Q: The target is a four helix bundle protein from the Patescibacteria group, possibly a single domain of it: MVITSGGYKTLPFFKQSIIIHDFTVEFCKLYIEIYSRTKDQMEQAARSGKQNIAEGYLQKSLEARIKLLGVARGSLEELLNDYLDFLRQKNMILWGKDSSESRKVRSLVYNSVSLKK

The starting design is a 75-residue minibinder: MNKEIKFILYIFVELFDIFTGNPKKSKKFFKDVVKLLFGADSEEEQKENLVNFLVEFVEIFQEALEEEEEEEEEE

Predicted starting complex, target first:
Amino acid sequence: MVITSGGYKTLPFFKQSIIIHDFTVEFCKLYIEIYSRTKDQMEQAARSGKQNIAEGYLQKSLEARIKLLGVARGSLEELLNDYLDFLRQKNMILWGKDSSESRKVRSLVYNSVSLKK
Amino acid sequence: MNKEIKFILYIFVELFDIFTGNPKKSKKFFKDVVKLLFGADSEEEQKENLVNFLVEFVEIFQEALEEEEEEEEEE
């Protein structure tokens, strides 16, 4: 059974993509030089992630939807790498995957957002 | 606390509330995020925590999207 066209707006992961895009725009205003290529790349990757999800759920075929969701995931991978580069270039520490900080954030998101549970 | 970081967190909480439709959960989530990010003593560490939070948030979203792709491929 497929989700009907237009129903994607209520999907938790689509709403989260909006949050990621809005946060990335604000992050760039605060911490990335206004005319830099990095700013443009980060904002475009976040926007592309959101837009490809929306477009995927407007497709008539499931195959086309899955392909566009894959493109959206690729755009988010690019965005993730840009945030990781920011940490590396600023000599900041990335939380370990088993760190208490990482586990706390994941617990907060999963319990509050209901993305996988 | 840096005014810009506080502004980003307010936007996040507002969008999160719309996302869940549950004001109590959204308020608790914001409180917990603020404590996590701004329990640090320095602005540099607070910035580090903010970016790390965003990294985790994007990773969680990628995992959810990947699971959605896999479930649809099985149909």

A: All structures and binding effects described here are computed, and none is measured.

Q: The first candidate is D32L+F61L. Binder D32 rests against target L108, and binder F61 sits among target F13, Q16, S17, I20, I53 and L76. What happens?

A: Predicted affinity falls sharply, and the starting design stays the running best. No reliable binding arrangement emerges, so there are no new contacts to read, and the pair alone cannot show which edit is responsible.

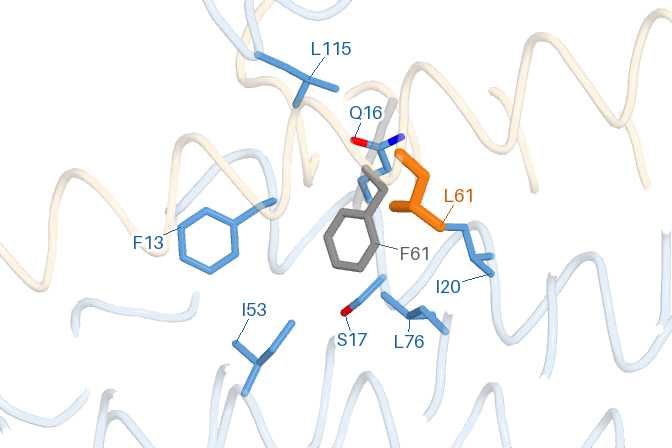
F61L overlaid on the earlier pose near target F13, I20, I53 and L76, with the old side chain gray, the new one orange and target residues blue. In every panel, a dashed line is a polar contact in that particular model; a bond that most other predictions lack is treated as absent in the text.

Q: What about D32F alone, putting an aromatic ring at the position beside target L108?

A: It is predicted to impair binding and is dropped. The complex is too uncertain to explain why, but offering a target leucine a hydrophobic neighbor is apparently not enough.

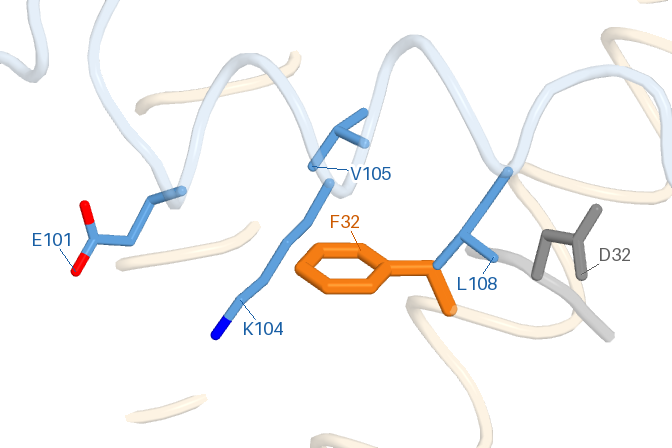
D32F with target E101, K104, V105 and L108.

Q: Next is L15M+E63P. Binder L15 touches target I19 and D22, while E63 forms a salt bridge with target R106.

A: Predicted affinity falls, again without a dependable pose, and neither edit is kept. Proline cannot form that salt bridge and may distort the binder's third helix, though methionine could also contribute.

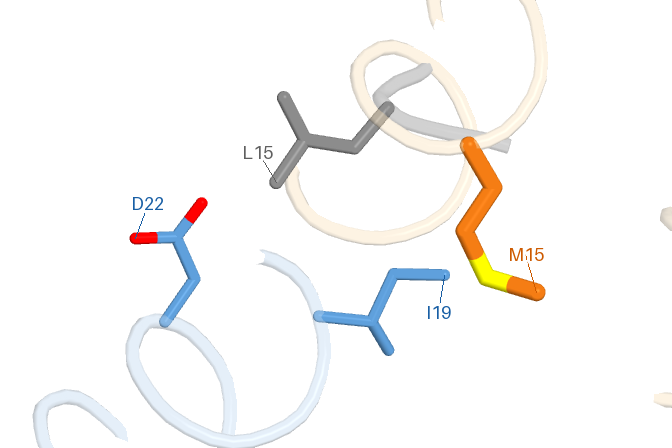
L15M with target I19 and D22.

Q: And F61L by itself, replacing the ring that lies between target F13, I20, I53 and L76?

A: This is predicted to impair binding severely, so it is set aside. The binder's placement becomes uncertain. In the starting sequence, then, this edit is enough for a large predicted loss without D32L.

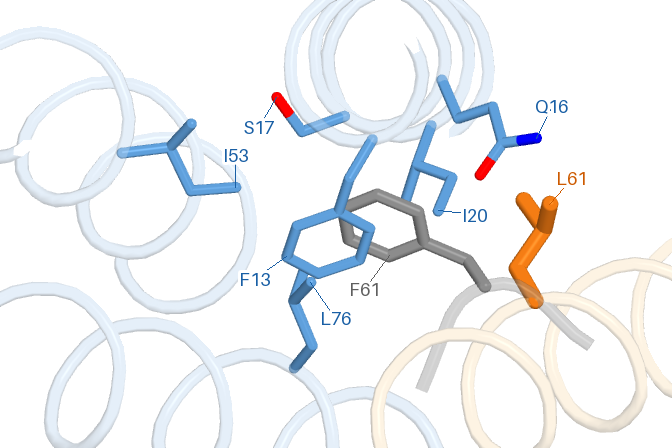
F61L with target F13, Q16, S17, I20, I53 and L76.

Q: L15G removes the binder side chain that meets target I19 and D22. How does it fare?

A: Predicted affinity rises, and this becomes the running best. G15 makes no consistent contact with the target, and binder F57 loses its packing against target Q16. These losses don't explain the gain. Removing bulk may let the helices settle more comfortably.

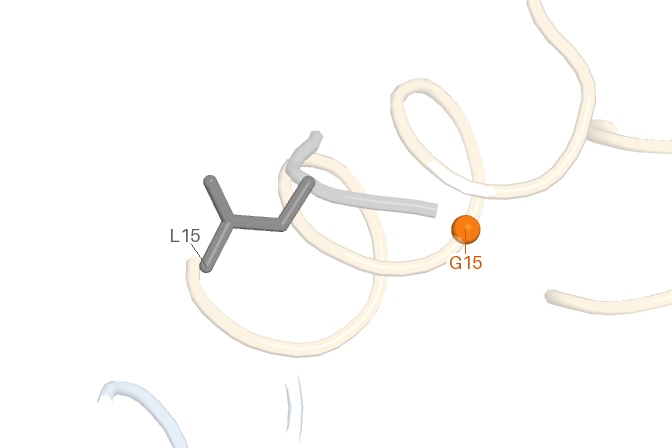
L15G, with the old binder overlaid on the new pose and no target residue near enough to draw.

Q: Now F29L+E68H. Binder F29 lies against target L108, V109 and S112. E68 touches target F13 and hydrogen-bonds to Y57.

A: Predicted binding is essentially unchanged, and the running best stands. L29 shifts to target S107, L108 and N111, while H68 keeps both of the glutamate's partners. That suggests the hydrogen bond to Y57 does not require a negative charge.

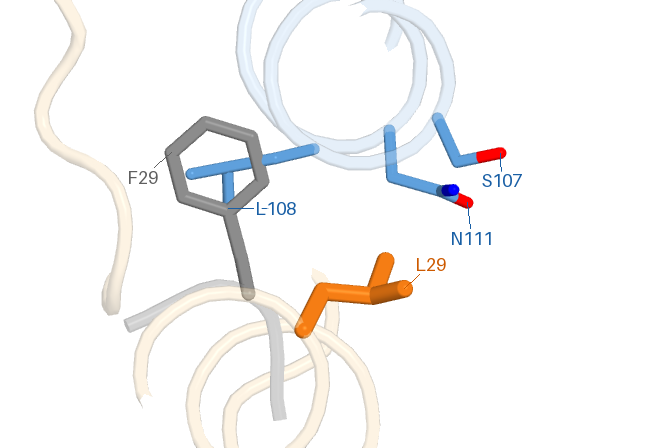
F29L with target S107, L108 and N111, the old binder overlaid on the new pose.

Q: What does F61L do with G15 in place? The phenylalanine still contacts target F13, Q16, S17, I20, I53 and L76.

A: Here it is predicted to improve binding, and it joins L15G in the running best. L61 keeps all those neighbors except I53. Binder I18 gains a backbone hydrogen bond to target K15, and binder F57 gains one to target Q16, along with renewed packing there.

Only L15G separates this candidate from the earlier lone F61L, so the effect of leucine depends on position 15. Perhaps the smaller side chain fits well only once glycine lets the binder shift.

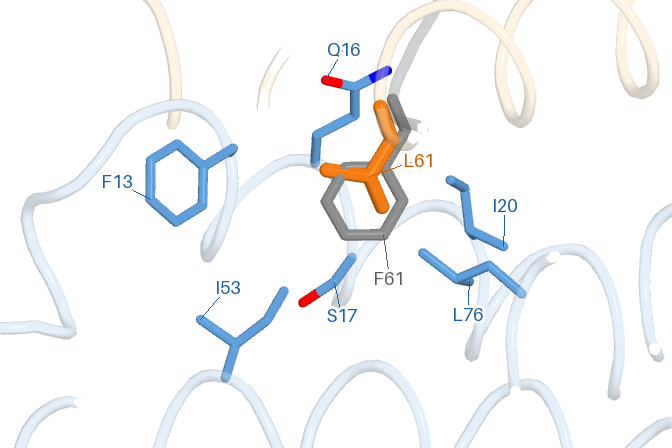
F61L with target F13, Q16, S17, I20, I53 and L76.

Q: Binder E48 packs against target M92 and I93 and hydrogen-bonds to the I93 backbone. What comes of E48Q?

A: Predicted affinity holds steady, and the edit is not adopted. Glutamine reproduces those interactions, so length and hydrogen bonding probably matter more here than charge.

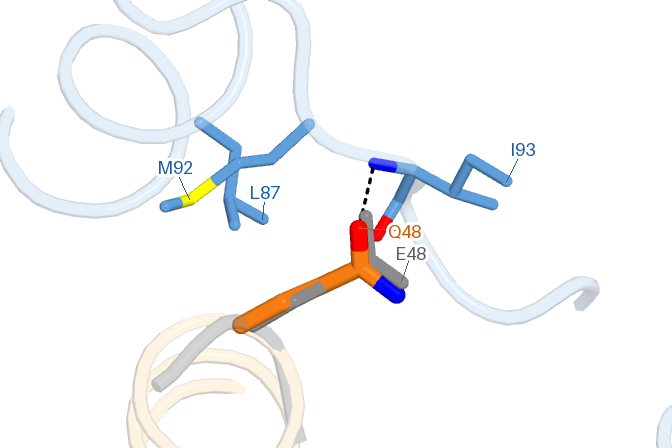
E48Q with target L87, M92 and I93.

Q: How about A64R, where the binder's alanine only grazes target F13?

A: Predicted affinity drops steeply, and alanine stays. No credible pose shows where arginine goes, but a long, charged side chain may be hard to accommodate so close to F13.

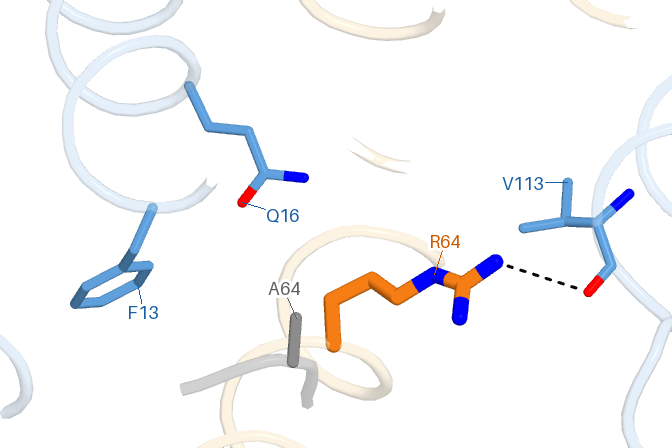
A64R with target F13, Q16 and V113.

Q: Consider F19S+E48L. Binder F19 contacts target P12, K15, Q16, I19 and V113, and E48 has its hold on target M92 and I93.

A: The pair is predicted to impair binding and is discarded. S19 reaches only K15, while L48 keeps M92 but loses I93 and the hydrogen bond. Either the reduced nonpolar cover or the missing polar group could account for the decline.

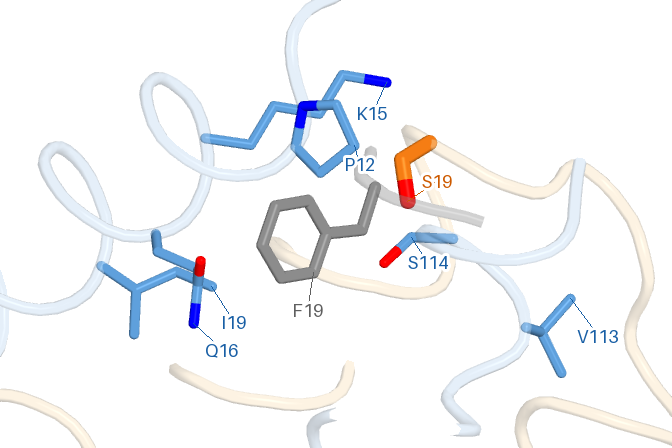
F19S with target P12, K15, Q16, I19 and V113.

Q: And K47L, at the binder lysine lying against target Y31, F86 and M92?

A: There is no appreciable change in predicted binding, so the running best keeps lysine. Leucine touches the same residues. The lysine's hydrocarbon stem was probably doing the packing, which leucine can match.

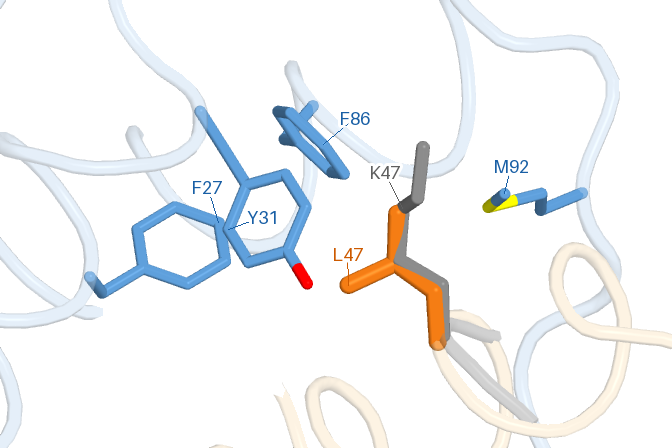
K47L with target F27, Y31, F86 and M92.

Q: The next candidate is L9W+F29H+N52M+I60M. Binder L9 has no regular target partner, F29 touches target L108, V109 and S112, and I60 touches R106, V109 and Y110. N52 packs against target L94 and W95 and hydrogen-bonds to the backbone of I93 and W95.

A: Predicted affinity falls, and none is carried forward. W9 still has no regular partner, H29 touches L108 and hydrogen-bonds to N111, and M60 keeps the same neighbors. M52 adds packing on L87 but loses the hydrogen bonds. Leaving that target loop's backbone unpaired is a plausible cost, although the edit is not isolated.

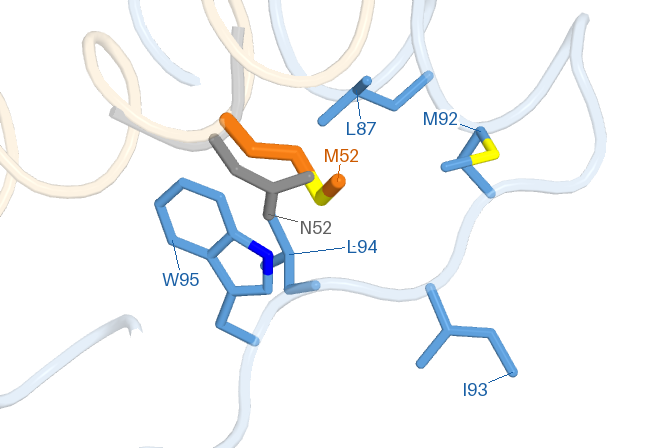
N52M with target L87, M92, I93, L94 and W95.

Q: What about F7K+I8L+K47L+V58L? Binder F7 just brushes target E26, and I8 meets F23 and L30. K47 lies against target Y31, F86 and M92, and V58 against I20, L76 and L80.

A: Together they are predicted to improve binding and enter the running best. K7 forms a salt bridge with E26. L8 extends its contacts to E26, F27 and Y31, L58 adds L79 and Y83, and L47 keeps the lysine's partners.

Charge pairing and fuller hydrophobic packing could both help. K47L was neutral alone, which points toward the other edits without singling one out.

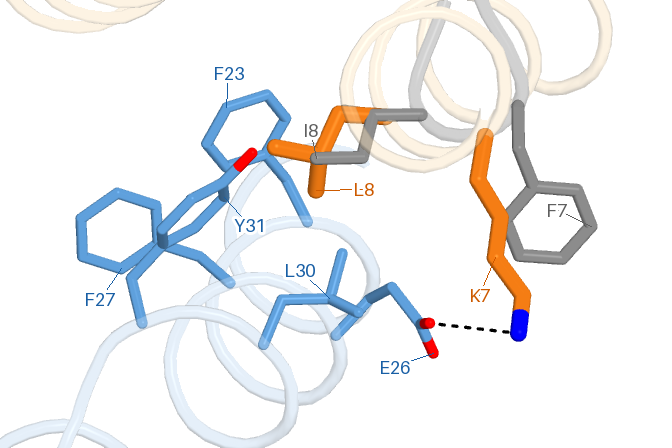
I8L and F7K with target F23, E26, F27, L30 and Y31.

Q: Now F12L+F19L. Binder F12 touches target I19 and F23. Binder F19 at this stage touches target K15, I18 and I19, with a backbone hydrogen bond to K15.

A: Predicted affinity rises, making this the running best. L12 retains only F23. L19 gives up I18 and the hydrogen bond but lies against target P12, K15, Q16, I19 and V113. Leucines may fit this surface more easily than rigid rings, though their separate contributions are unknown.

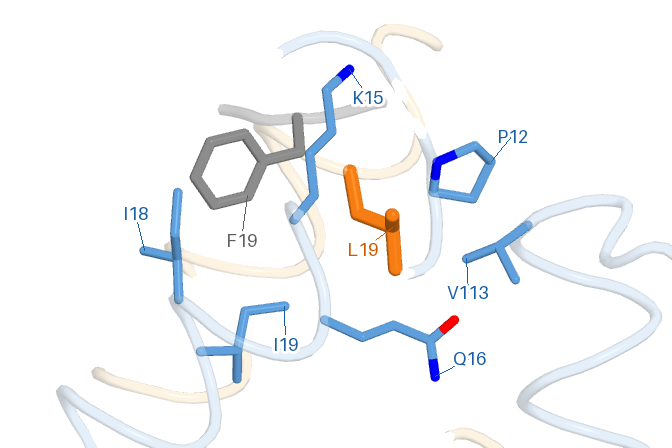
F19L with target P12, K15, Q16, I18, I19 and V113.

Q: In K25A+L37V, binder K25 only skims target N111, S112 and S114, and L37 has no stable target contact. What is the result?

A: Predicted binding stays about level, and the edits are left out. Neither new residue engages the target consistently, so these positions probably contribute little to the interface.

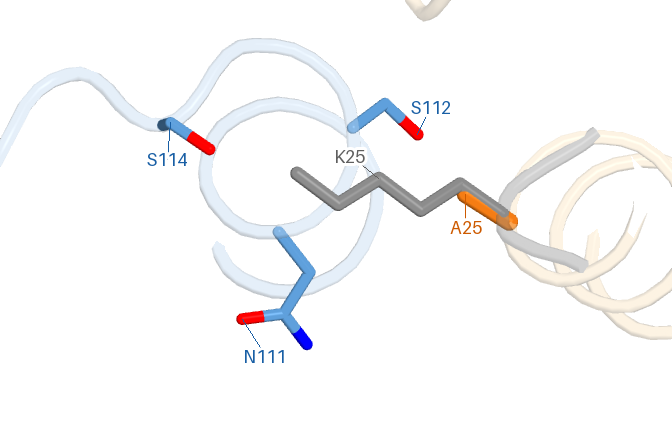
K25A with target N111, S112 and S114.

Q: And T20P+L36V+L50V+E72K? Binder T20 touches target S112, L36 touches W95, and L50 touches F23. E72 packs against target L62 and I66 and forms a salt bridge with R65.

A: The combination is predicted to impair binding and is not retained. Binder P20 meets target P12 instead, V36 loses W95 and hardly reaches K104, and V50 keeps F23. K72 preserves its packing but puts a positive charge beside R65. That repulsion and the lost tryptophan contact are likely costs, but the edits cannot be separated.

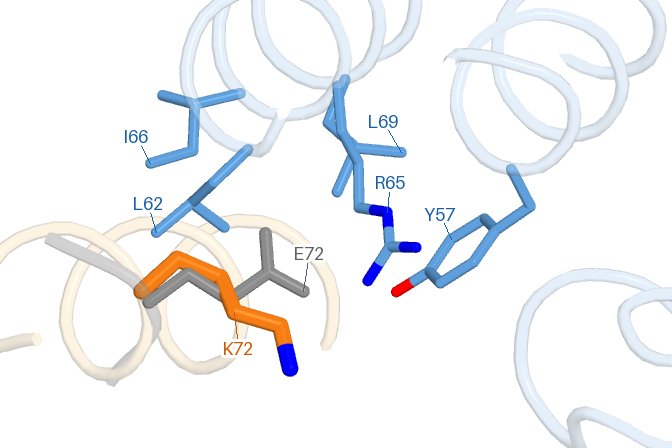
E72K with target Y57, L62, R65, I66 and L69.

Q: Which design is best overall?

A: The one carrying F7K+I8L+F12L+L15G+F19L+K47L+V58L+F61L. It has a confidently modelled interface and far better predicted binding than the start: MNKEIKKLLYILVEGFDILTGNPKKSKKFFKDVVKLLFGADSEEEQLENLVNFLVEFLEILQEALEEEEEEEEEE

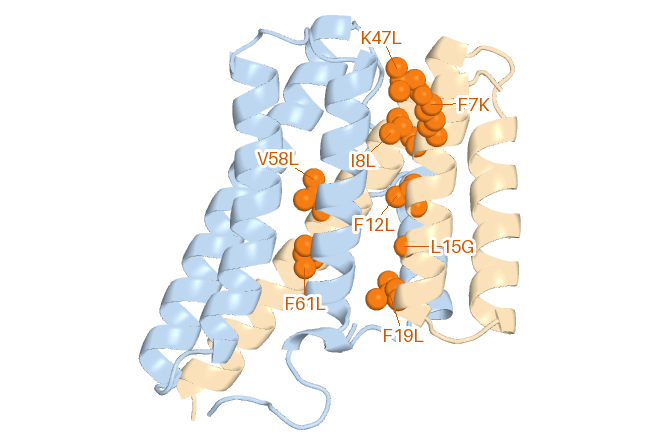
The final complex, with the target pale blue, the binder pale orange and side chains that differ from the start as orange spheres.

Q: What does this target want from a binder?

A: The predictions favor a hydrophobic face built mainly on the binder's third helix. V51, L54, V55, F57, L58 and L61 cover a target surface that includes I20, F23, L76, L80 and Y83. From the first helix, leucines at 8, 12 and 19 cover target F23, F27, L30 and I19. Bigger is not reliably better, and leucine at 61 is favored with glycine at 15 but strongly disfavored with leucine there.

Around that face, the favored designs keep hydrogen-bonding side chains at 48 and 52 for the target's I93 to W95 backbone. Binder glutamates 56, 59 and 63 pair with target R106, E69 with R73 and E72 with R65. Lysine at 7 lies against target E26, although its salt bridge does not persist in the final model. Position 47 accepts lysine or leucine.

The predictions argue against arginine at 64 and, in the starting sequence, phenylalanine at 32. On weaker evidence from combined edits, they also discourage proline at 63, serine at 19, nonpolar residues at 48 or 52, and a positive charge facing target R65.